# Fitting an antibody Fv to a helix-turn-helix regulator

This site posed a mixed chemical problem: aromatic and aliphatic side chains needed nonpolar cover, while nearby charges and exposed backbone needed polar partners. The target was a helix-turn-helix transcriptional regulator from Alcaligenaceae, possibly one domain of it. Every structure and binding outcome here was computed, not measured.

Target: MNPLTDRELDCLSWAAIGKTSWEIGAILGIAERTANFHIHNACRKLQVHGRQAAITAALQAGWLTVEPAPEKTHPPHAADTRTQQRLQGPLPGHRAAAKA

Starting Fv: VH: QVQLVQSGAEVKKPGSSVKVSCKAFGGISRIKTVSWVRQAPGQGLEWMGRISLNRGETNYAQKFQGRVTLIADKSTNTAYMELSSLRSEDTAVYYCAGIVFDESGRLKIIWGQGTMVTVSS VL: DIQMTQSPSSLSASVGDRVTITCRASQGISTGLAWYQQKPEKAPKSLIYAASTLQSGVPSRFSGSGSGTDFTLTISSLQPEDFATYYCQQAESSPMTFGGGTKVEIK

Predicted complex (target, then binder):
């Protein structure tokens, strides 16, 4: 049921945490234009315009998952932390592909 | 905080092979991609190839195709470069350069200290 | 292969000077350009990637600009520790070629 390839998912997962196409290429060992190509194909398959819409559609369909980053960037304080870090961290599933 | 540490200098005879290691230490980030770059004495930088730890994909400069092999070991966070059929022209310092993230999740490119490989009869 | 032509090959400058180094690609590389600093007997250090993104920990006097074929590294006010050789590298198409380097020397 998931129309996206592993490469398309790899690219969208890094895009979902704010990486540029250049950074995605550097991370995955592909050219920037190849990263753009995969994101474009994902947009076409999901029938949306723009990478942000593709990320949203894939998250809503359950094909991408986003987990919170470790809490090292916000020391504990009195205020509730329910807003600042919940979607900022790397995705564990895609990070694990290069796990050492 | 993240460092790339390379194996020590090597002296090799023509026709032999060398294998240089590049291990990442420190920090919370695993290495994503490792590039290998060499520098002959008094010369500029020359790109040899790249390996992605994501899916093990390699990309070699055509000049080195057939002589260079790049290997990654995710379990030890180590990359290797093997260069075969060595010639005196291969005398150079060999560097690894790696893609990692800092503690804030920003992309960083970090370099190993270099490994001198001397090829002489 | 994409050739990277770096100019000048060397320059002399005084502390406090504004220094500009250029790099030209033989074909379009979009923003796929990085800048490195190398001191004698040392490994290179990364300064800038994606043409203009300053790597964390690099002083803000360094900046990069350009896209396509023409790129510039600027040091707004040269410091004593900036005397080094600078290299550009394109990261768009294999092989990921380097420029020939620019040696920045004290005047």
């Amino acid at each position: 049921m998931n129309p996206l390839t592993d490469r398309e998912l790899d690219c969208l997962s890094w895009a979902a945490i704010g990486k540029t196409s250049w950074e995605i290429g550097a991370i995955l060992g592909i050219a920037e234009r190849t990263a753009n190509f995969h994101i474009h194909n994902a947009c076409r398959k999901l029938q949306v315009h723009g990478r942000q819409a593709a990320i949203t559609a894939a998250l809503q369909a359950g094909w991408l998952t986003v987990e919170p980053a470790p809490e090292k960037t916000h020391p504990p304080h009195a205020a509730d932390t329910r807003t600042q870090q919940r979607l900022q961290g790397p995705l564990p599933g895609h990070r694990a592909a290069a796990k050492a | 905080q993240v460092q790339l540490v390379q194996s020590g200098a090597e002296v090799k005879k023509p026709g032999s092979s060398v294998k240089v290691s590049c291990k990442a230490f420190g920090g919370i980030s695993r290495i994503k991609t490792v590039s290998w770059v060499r520098q002959a004495p008094g010369q500029g930088l020359e790109w040899m190839g790249r390996i992605s730890l994501n899916r093990g994909e390699t990309n070699y400069a055509q000049k080195f195709q057939g002589r260079v092999t790049l290997i990654a070991d995710k379990s030890t966070n180590t990359a290797y470069m093997e260069l075969s059929s060595l010639r005196s022209e291969d005398t150079a310092v060999y560097y690894c350069a790696g893609i990692v993230f800092d503690e804030s999740g920003r992309l960083k490119i970090i370099w190993g200290q270099g490994t001198m490989v001397t090829v002489s009869s | 292969d994409i050739q990277m032509t770096q100019s000048p090959s060397s320059l002399s400058a005084s502390v406090g000077d504004r220094v500009t180094i250029t790099c030209r690609a033989s074909q379009g590389i979009s923003t796929g350009l990085a800048w490195y600093q190398q001191k004698p007997e040392k490994a290179p250090k990364s300064l800038i990637y994606a043409a203009s993104t300053l790597q964390s920990g690099v002083p803000s006097r360094f900046s990069g600009s350009g896209s396509g074929t023409d790129f510039t590294l600027t040091i707004s006010s040269l410091q004593p520790e900036d005397f080094a050789t600078y290299y550009c590298q394109q990261a768009e198409s294999s092989p990921m070629t380097f420029g020939g380097g620019t040696k920045v020397e004290i005047k």

Numbering is sequential along each chain. HC and LC mark the binder's heavy and light chains, and unprefixed residues are the target's. Each step was made on, and compared with, the best design so far, initially the starting Fv.

## Step 1: HC Lys32Leu, Leu53Phe and Phe101Tyr

Put simply, these replacements made the predicted grip much weaker. HC Lys32 and HC Phe101 had both lain against Trp14 and Ile27, the latter also meeting Lys19, while HC Leu53 had no stable partner. The variant could not be placed reliably, leaving the cause unresolved.

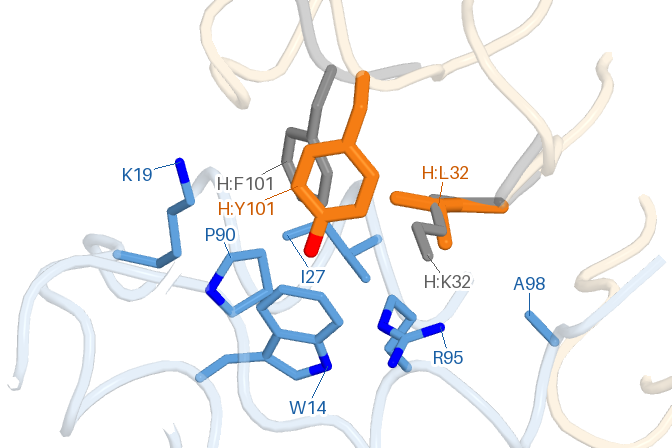
HC Phe101Tyr and Lys32Leu on the earlier pose near Trp14, Lys19 and Ile27, with old side chains gray, new ones orange and target residues blue. Here and below, any dashes link polar atoms that lie close in one sampled model; the discussion ignores those that don't recur across predictions.

## Step 2: HC Ser52Thr, HC Phe101Tyr and LC Glu92Arg

In simulations, this variant was predicted to bind far less favorably and had no dependable pose. HC Ser52 had hydrogen-bonded to the Leu28 backbone, and LC Glu92 had formed a salt bridge with Arg33. Charge reversal could have brought repulsion, but the HC Tyr101 hydroxyl, shared with step 1, was also suspect.

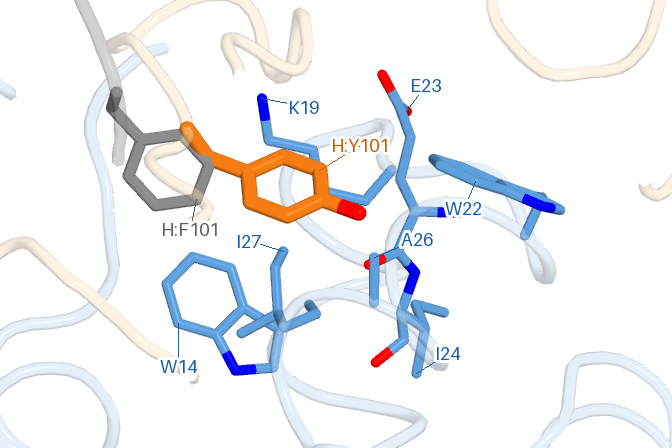
HC Phe101Tyr on the earlier pose near Trp14, Lys19 and Ile27.

## Step 3: HC Lys32Tyr

The predicted change in binding for HC Lys32Tyr was negligible. The pose shifted, but the ring covered Trp14 and Ile27 as lysine had, suggesting that either could supply nonpolar surface in CDR-H1. The starting design was retained.

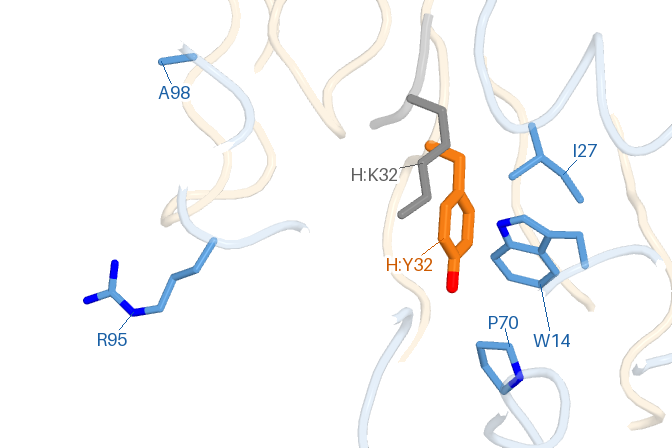
HC Lys32Tyr beside Trp14 and Ile27.

## Step 4: LC Tyr49Ile

The modelled LC Tyr49Ile variant seemed to bind less strongly. This framework tyrosine had rested on Trp22 and hydrogen-bonded to Glu23; isoleucine kept only Trp22. A short, branched, nonpolar side chain perhaps fitted poorly beside that acid.

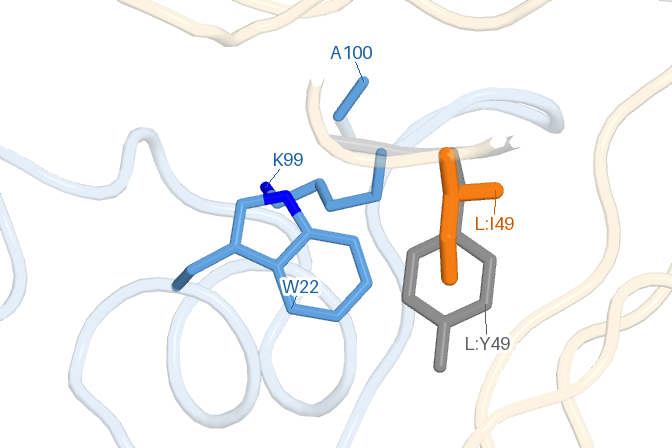
LC Tyr49Ile near Trp22, with the old binder laid onto the new pose.

## Step 5: HC Asn54Tyr, Arg55Asn and Glu57Trp

With these CDR-H2 replacements, predicted binding deteriorated sharply. HC Asn54 had touched Leu28, HC Arg55 had paired with Asp6 and Asp10, and HC Glu57 with Arg7. Removing both charges while adding two bulky rings plausibly spoiled the fit, though no trustworthy pose emerged to confirm it.

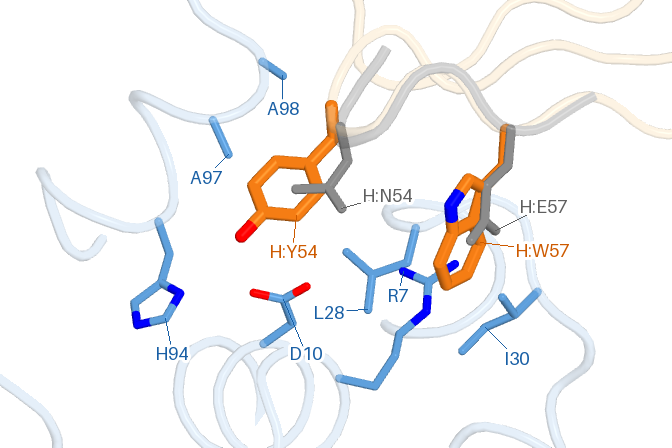
HC Asn54Tyr and Glu57Trp on the earlier pose near Arg7, Asp10 and Leu28.

## Step 6: HC Arg50Ile, Leu53Pro and Glu57Leu

Once these replacements were in, computed affinity was far lower and the pose uncertain. Aliphatic side chains could reproduce neither the HC Arg50 hydrogen bond to the Gly29 backbone nor the HC Glu57 salt bridge to Arg7. Proline might also have distorted the loop.

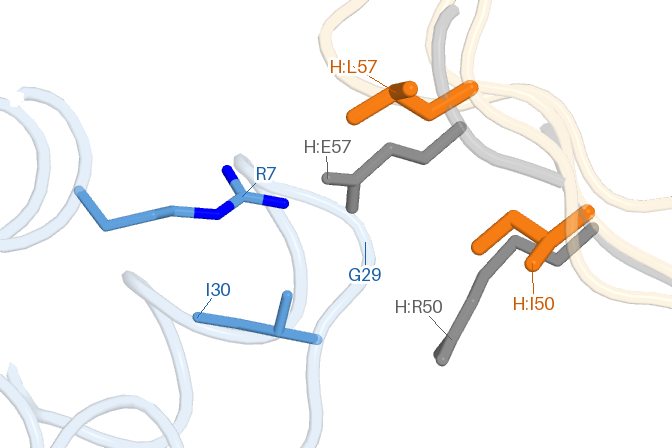
HC Arg50Ile and Glu57Leu on the earlier pose near Arg7 and Gly29.

## Step 7: HC Lys32Tyr, Ile99Val and Phe101Leu

This trio was predicted to hold the target much more tightly and became the best design so far. In a different pose, HC Tyr32 still covered Trp14 and Ile27. In CDR-H3, HC Val99 added Ile27 to the existing Ala26 contact, while HC Leu101 kept Trp14 but gave up Lys19 and Ile27.

Smaller side chains may have let the loop seat better. Tyrosine alone had been neutral, so the gain apparently needed one or both CDR-H3 replacements, whose contributions were not separated.

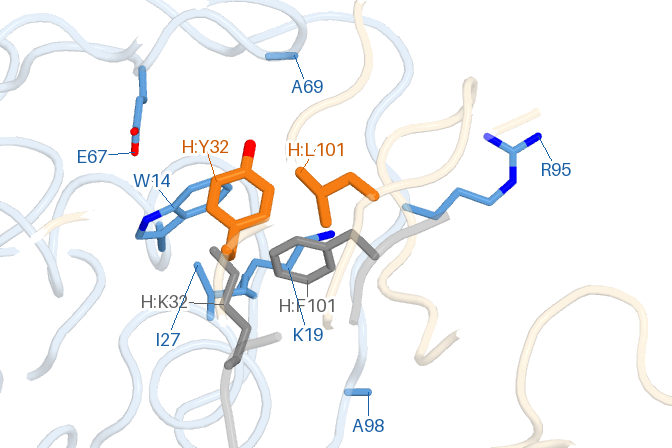
HC Phe101Leu and Lys32Tyr near Trp14, Lys19 and Ile27.

## Step 8: LC Ser30Leu

In simulations, the LC Ser30Leu variant was predicted to bind more favorably, and it was carried forward as the best design so far. The CDR-L1 serine had lacked a lasting contact, whereas leucine lay against Glu32 and Arg33, presumably using the hydrocarbon portions of those charged residues. As the pose adjusted, LC Thr31 gained hydrogen bonds to Glu32 and HC Leu107 reached Trp22.

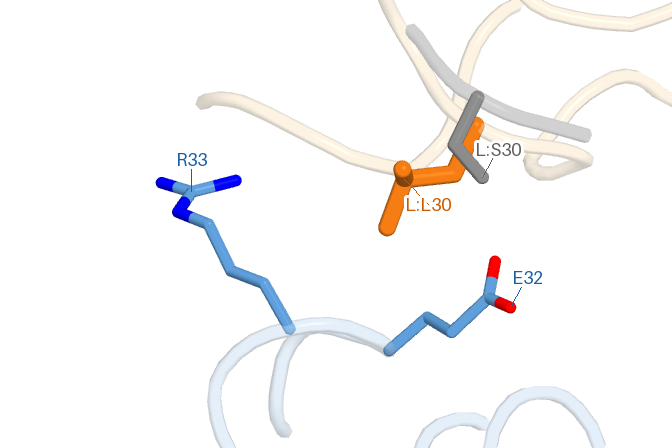
LC Ser30Leu near Glu32 and Arg33, with the old binder laid onto the new pose.

## Step 9: LC Leu30Phe, Gly32Ser and Tyr49Thr

The computed effect of these replacements was a decrease in binding. LC Phe30 kept Arg33 but lost Glu32, LC Ser32 lacked even glycine's faint contacts, and LC Thr49 kept Trp22 without Glu23. Hydrogen bonds from LC Thr31 and LC Glu92 to Glu32 also vanished, suggesting a loosened light chain.

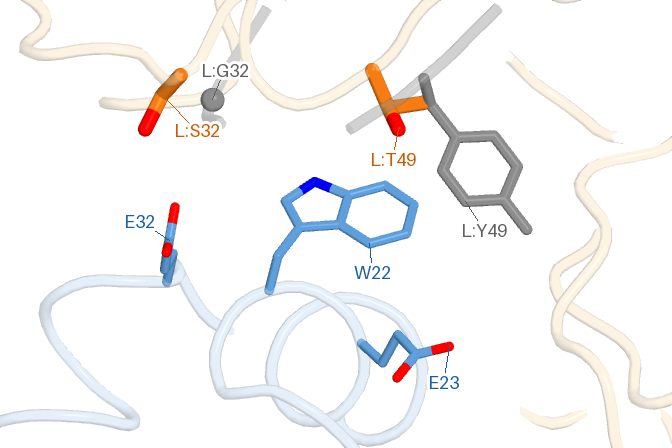
LC Tyr49Thr and Gly32Ser near Trp22, Glu23 and Glu32.

## Step 10: LC Leu33Thr

The LC Leu33Thr variant appeared in the model to bind about as strongly, and was not kept. Both side chains only grazed Trp22. HC Leu107 lost its Trp22 contact without evident cost.

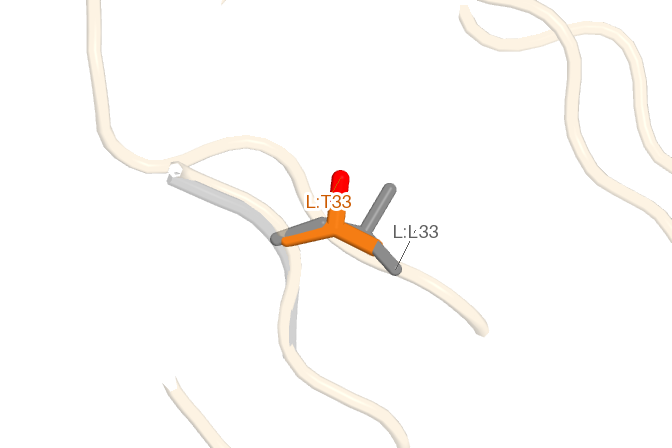
LC Leu33Thr, with the old binder laid onto the new pose and no target residue close enough to draw.

## Step 11: HC Tyr32Trp, Gly105Ala and Leu107Met

For this variant, predicted binding declined. HC Trp32 still met Trp14 and Ile27, HC Ala105 preserved the backbone hydrogen bond to Lys19, and HC Met107 added Ala26 to leucine's Trp22, Glu23 and Ile27. These contacts did not explain the loss.

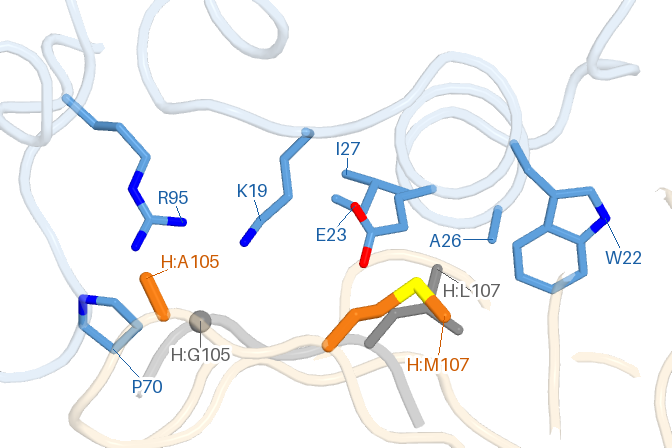
HC Leu107Met and Gly105Ala near Lys19, Trp22, Glu23, Ala26 and Ile27.

## Step 12: HC Arg50Ser

With HC Arg50Ser in place, modelled affinity was lower. Arginine had lain against Gly29 and hydrogen-bonded to its backbone; serine scarcely reached it. Although HC Thr33 gained contacts with Ile27 and Gly29, LC Leu30 left Glu32 and Arg33. The long donor probably helped position both chains.

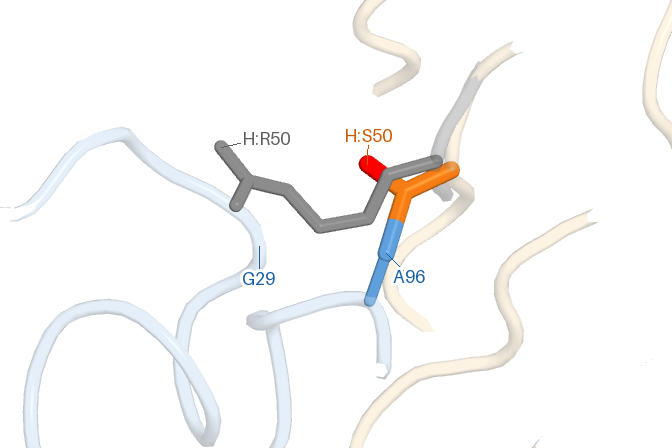
HC Arg50Ser near Gly29 and Ala96, with the old binder laid onto the new pose.

## Step 13: HC Ser52Asn

HC Ser52Asn left the predicted grip much as before and was set aside. Serine by now only brushed Leu28, and asparagine restored a hydrogen bond to its backbone. That bond perhaps merely replaced one with water.

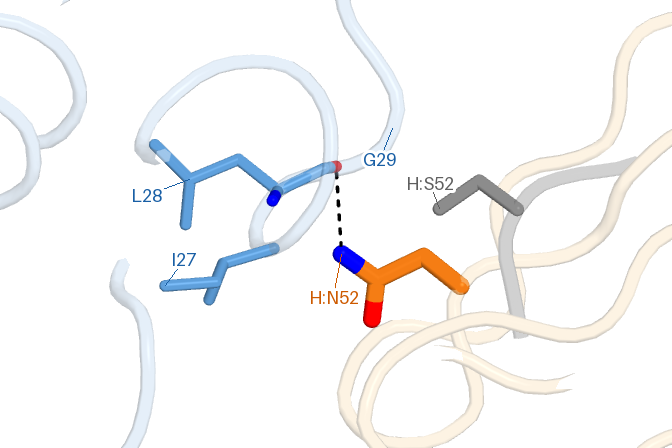
HC Ser52Asn beside Ile27, Leu28 and Gly29.

## Step 14: HC Glu57Thr, HC Leu101Ile and LC Leu30Asp

The simulated complex was less favorable with these replacements. HC Thr57 lost the Arg7 salt bridge, while HC Ile101 added Ile27 to its Trp14 contact. LC Asp30 traded leucine's packing for a negative charge near Glu32, which lost its hydrogen bonds to LC Thr31 and LC Glu92. Either electrostatic change could have contributed.

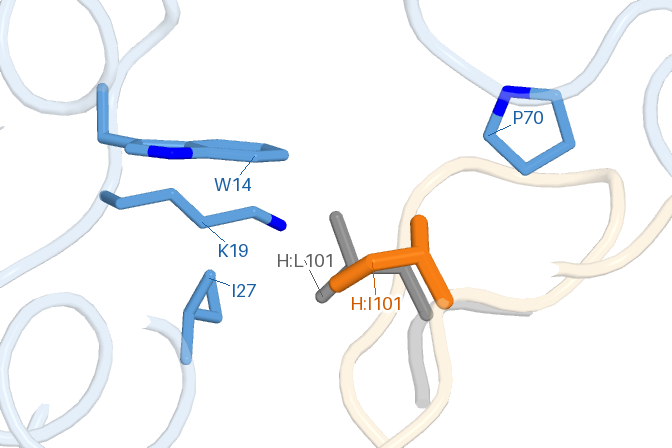
HC Leu101Ile near Trp14 and Ile27, with the old binder laid onto the new pose.

## Step 15: HC Gly105Trp

For HC Gly105Trp, the computed change in binding was essentially none, and glycine stayed. Tryptophan preserved the Lys19 backbone bond and added packing with Trp14, Ile17, Pro68, Ala69 and Pro70. The last three lay in a possibly flexible tail, which might have offered little stabilization.

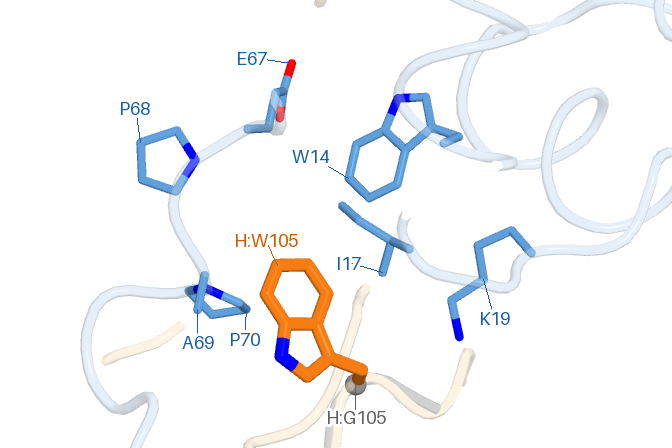
HC Gly105Trp near Trp14, Ile17, Lys19 and Pro70, with the old binder laid onto the new pose.

## Step 16: LC Tyr49Lys

The modelled LC Tyr49Lys variant seemed to bind about equally well and was not adopted. Like isoleucine and threonine, lysine kept Trp22 and lost the Glu23 hydrogen bond, so that bond was apparently dispensable here. Its length or positive charge may have compensated, although no salt bridge appeared.

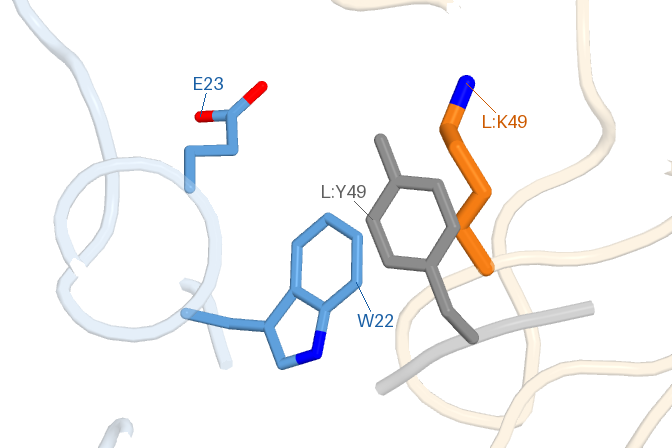
LC Tyr49Lys beside Trp22 and Glu23.

## Step 17: HC Tyr32Arg, Gly105Ser and Ile109Leu

Binding was expected to worsen with these replacements. HC Arg32 lost Trp14 and hardly met Ile27, HC Ser105 kept the Lys19 bond, and HC Leu109 lost a marginal Trp22 contact. Reduced nonpolar cover was a plausible cause, even though HC Leu101 picked up Ile27.

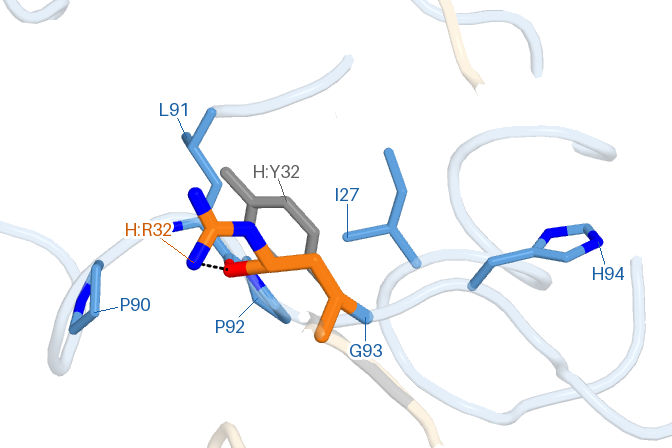
HC Tyr32Arg near Ile27, with the old binder laid onto the new pose.

## Step 18: HC Ser104Arg

After HC Ser104Arg, predicted affinity was about unchanged, and serine was retained. Neither side chain engaged the target consistently, so the added charge apparently had no partner.

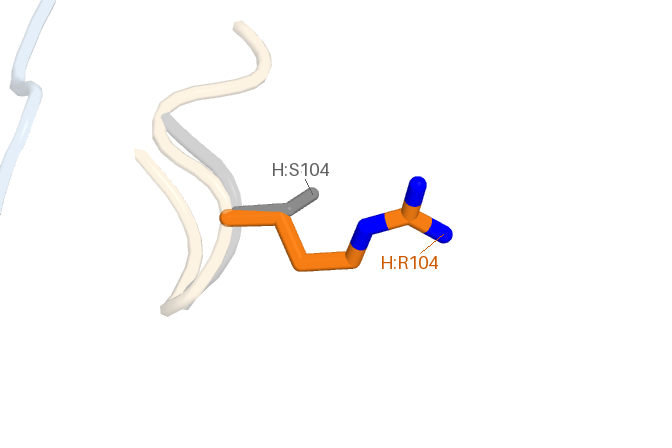
HC Ser104Arg, with the old binder laid onto the new pose and no target residue close enough to draw.

## The final design and what the target wants

The best design overall came from step 8 and carried HC Lys32Tyr, Ile99Val and Phe101Leu with LC Ser30Leu. It had a confidently modelled interface and far better predicted binding than the start.

Final Fv: VH: QVQLVQSGAEVKKPGSSVKVSCKAFGGISRIYTVSWVRQAPGQGLEWMGRISLNRGETNYAQKFQGRVTLIADKSTNTAYMELSSLRSEDTAVYYCAGVVLDESGRLKIIWGQGTMVTVSS VL: DIQMTQSPSSLSASVGDRVTITCRASQGILTGLAWYQQKPEKAPKSLIYAASTLQSGVPSRFSGSGSGTDFTLTISSLQPEDFATYYCQQAESSPMTFGGGTKVEIK

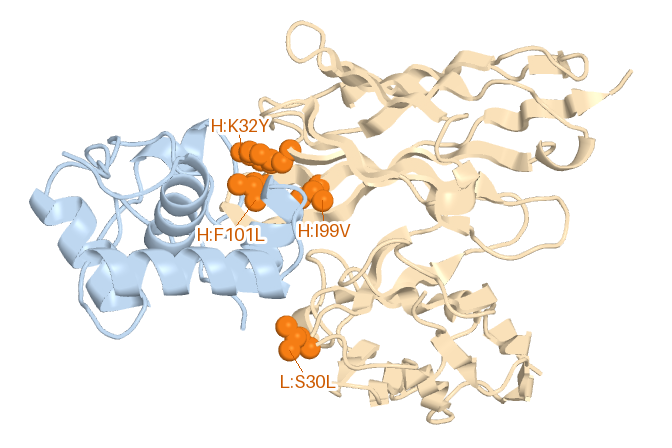
The whole final complex, with the target pale blue, the binder pale orange and side chains differing from the start as orange spheres.

The predictions favored nonpolar cover of moderate size over Trp14, Trp22, Ala26 and Ile27, supplied by HC Tyr32, Val99, Leu101 and Leu107. They also favored leucine at LC 30 against Glu32 and Arg33, and tyrosine or lysine at LC 49 against Trp22.

Around that packing, the favored design kept polar partners. HC Arg50 and HC Thr33 bonded to the Gly29 and Ala26 backbone, HC Arg55 and HC Glu57 paired with Asp10 and Arg7, and LC Thr31 and LC Glu92 held Glu32 and Arg33. HC 105 bonded to Lys19 through its backbone with every side chain tried.

The clearest things to avoid, by these predictions, were serine at HC 50 and isoleucine at LC 49. Removing the CDR-H2 charges, reversing LC Glu92, or introducing LC Asp30, HC Arg32 or HC Tyr101 also accompanied losses, though only in combinations. Extra contacts alone did not ensure better predicted binding.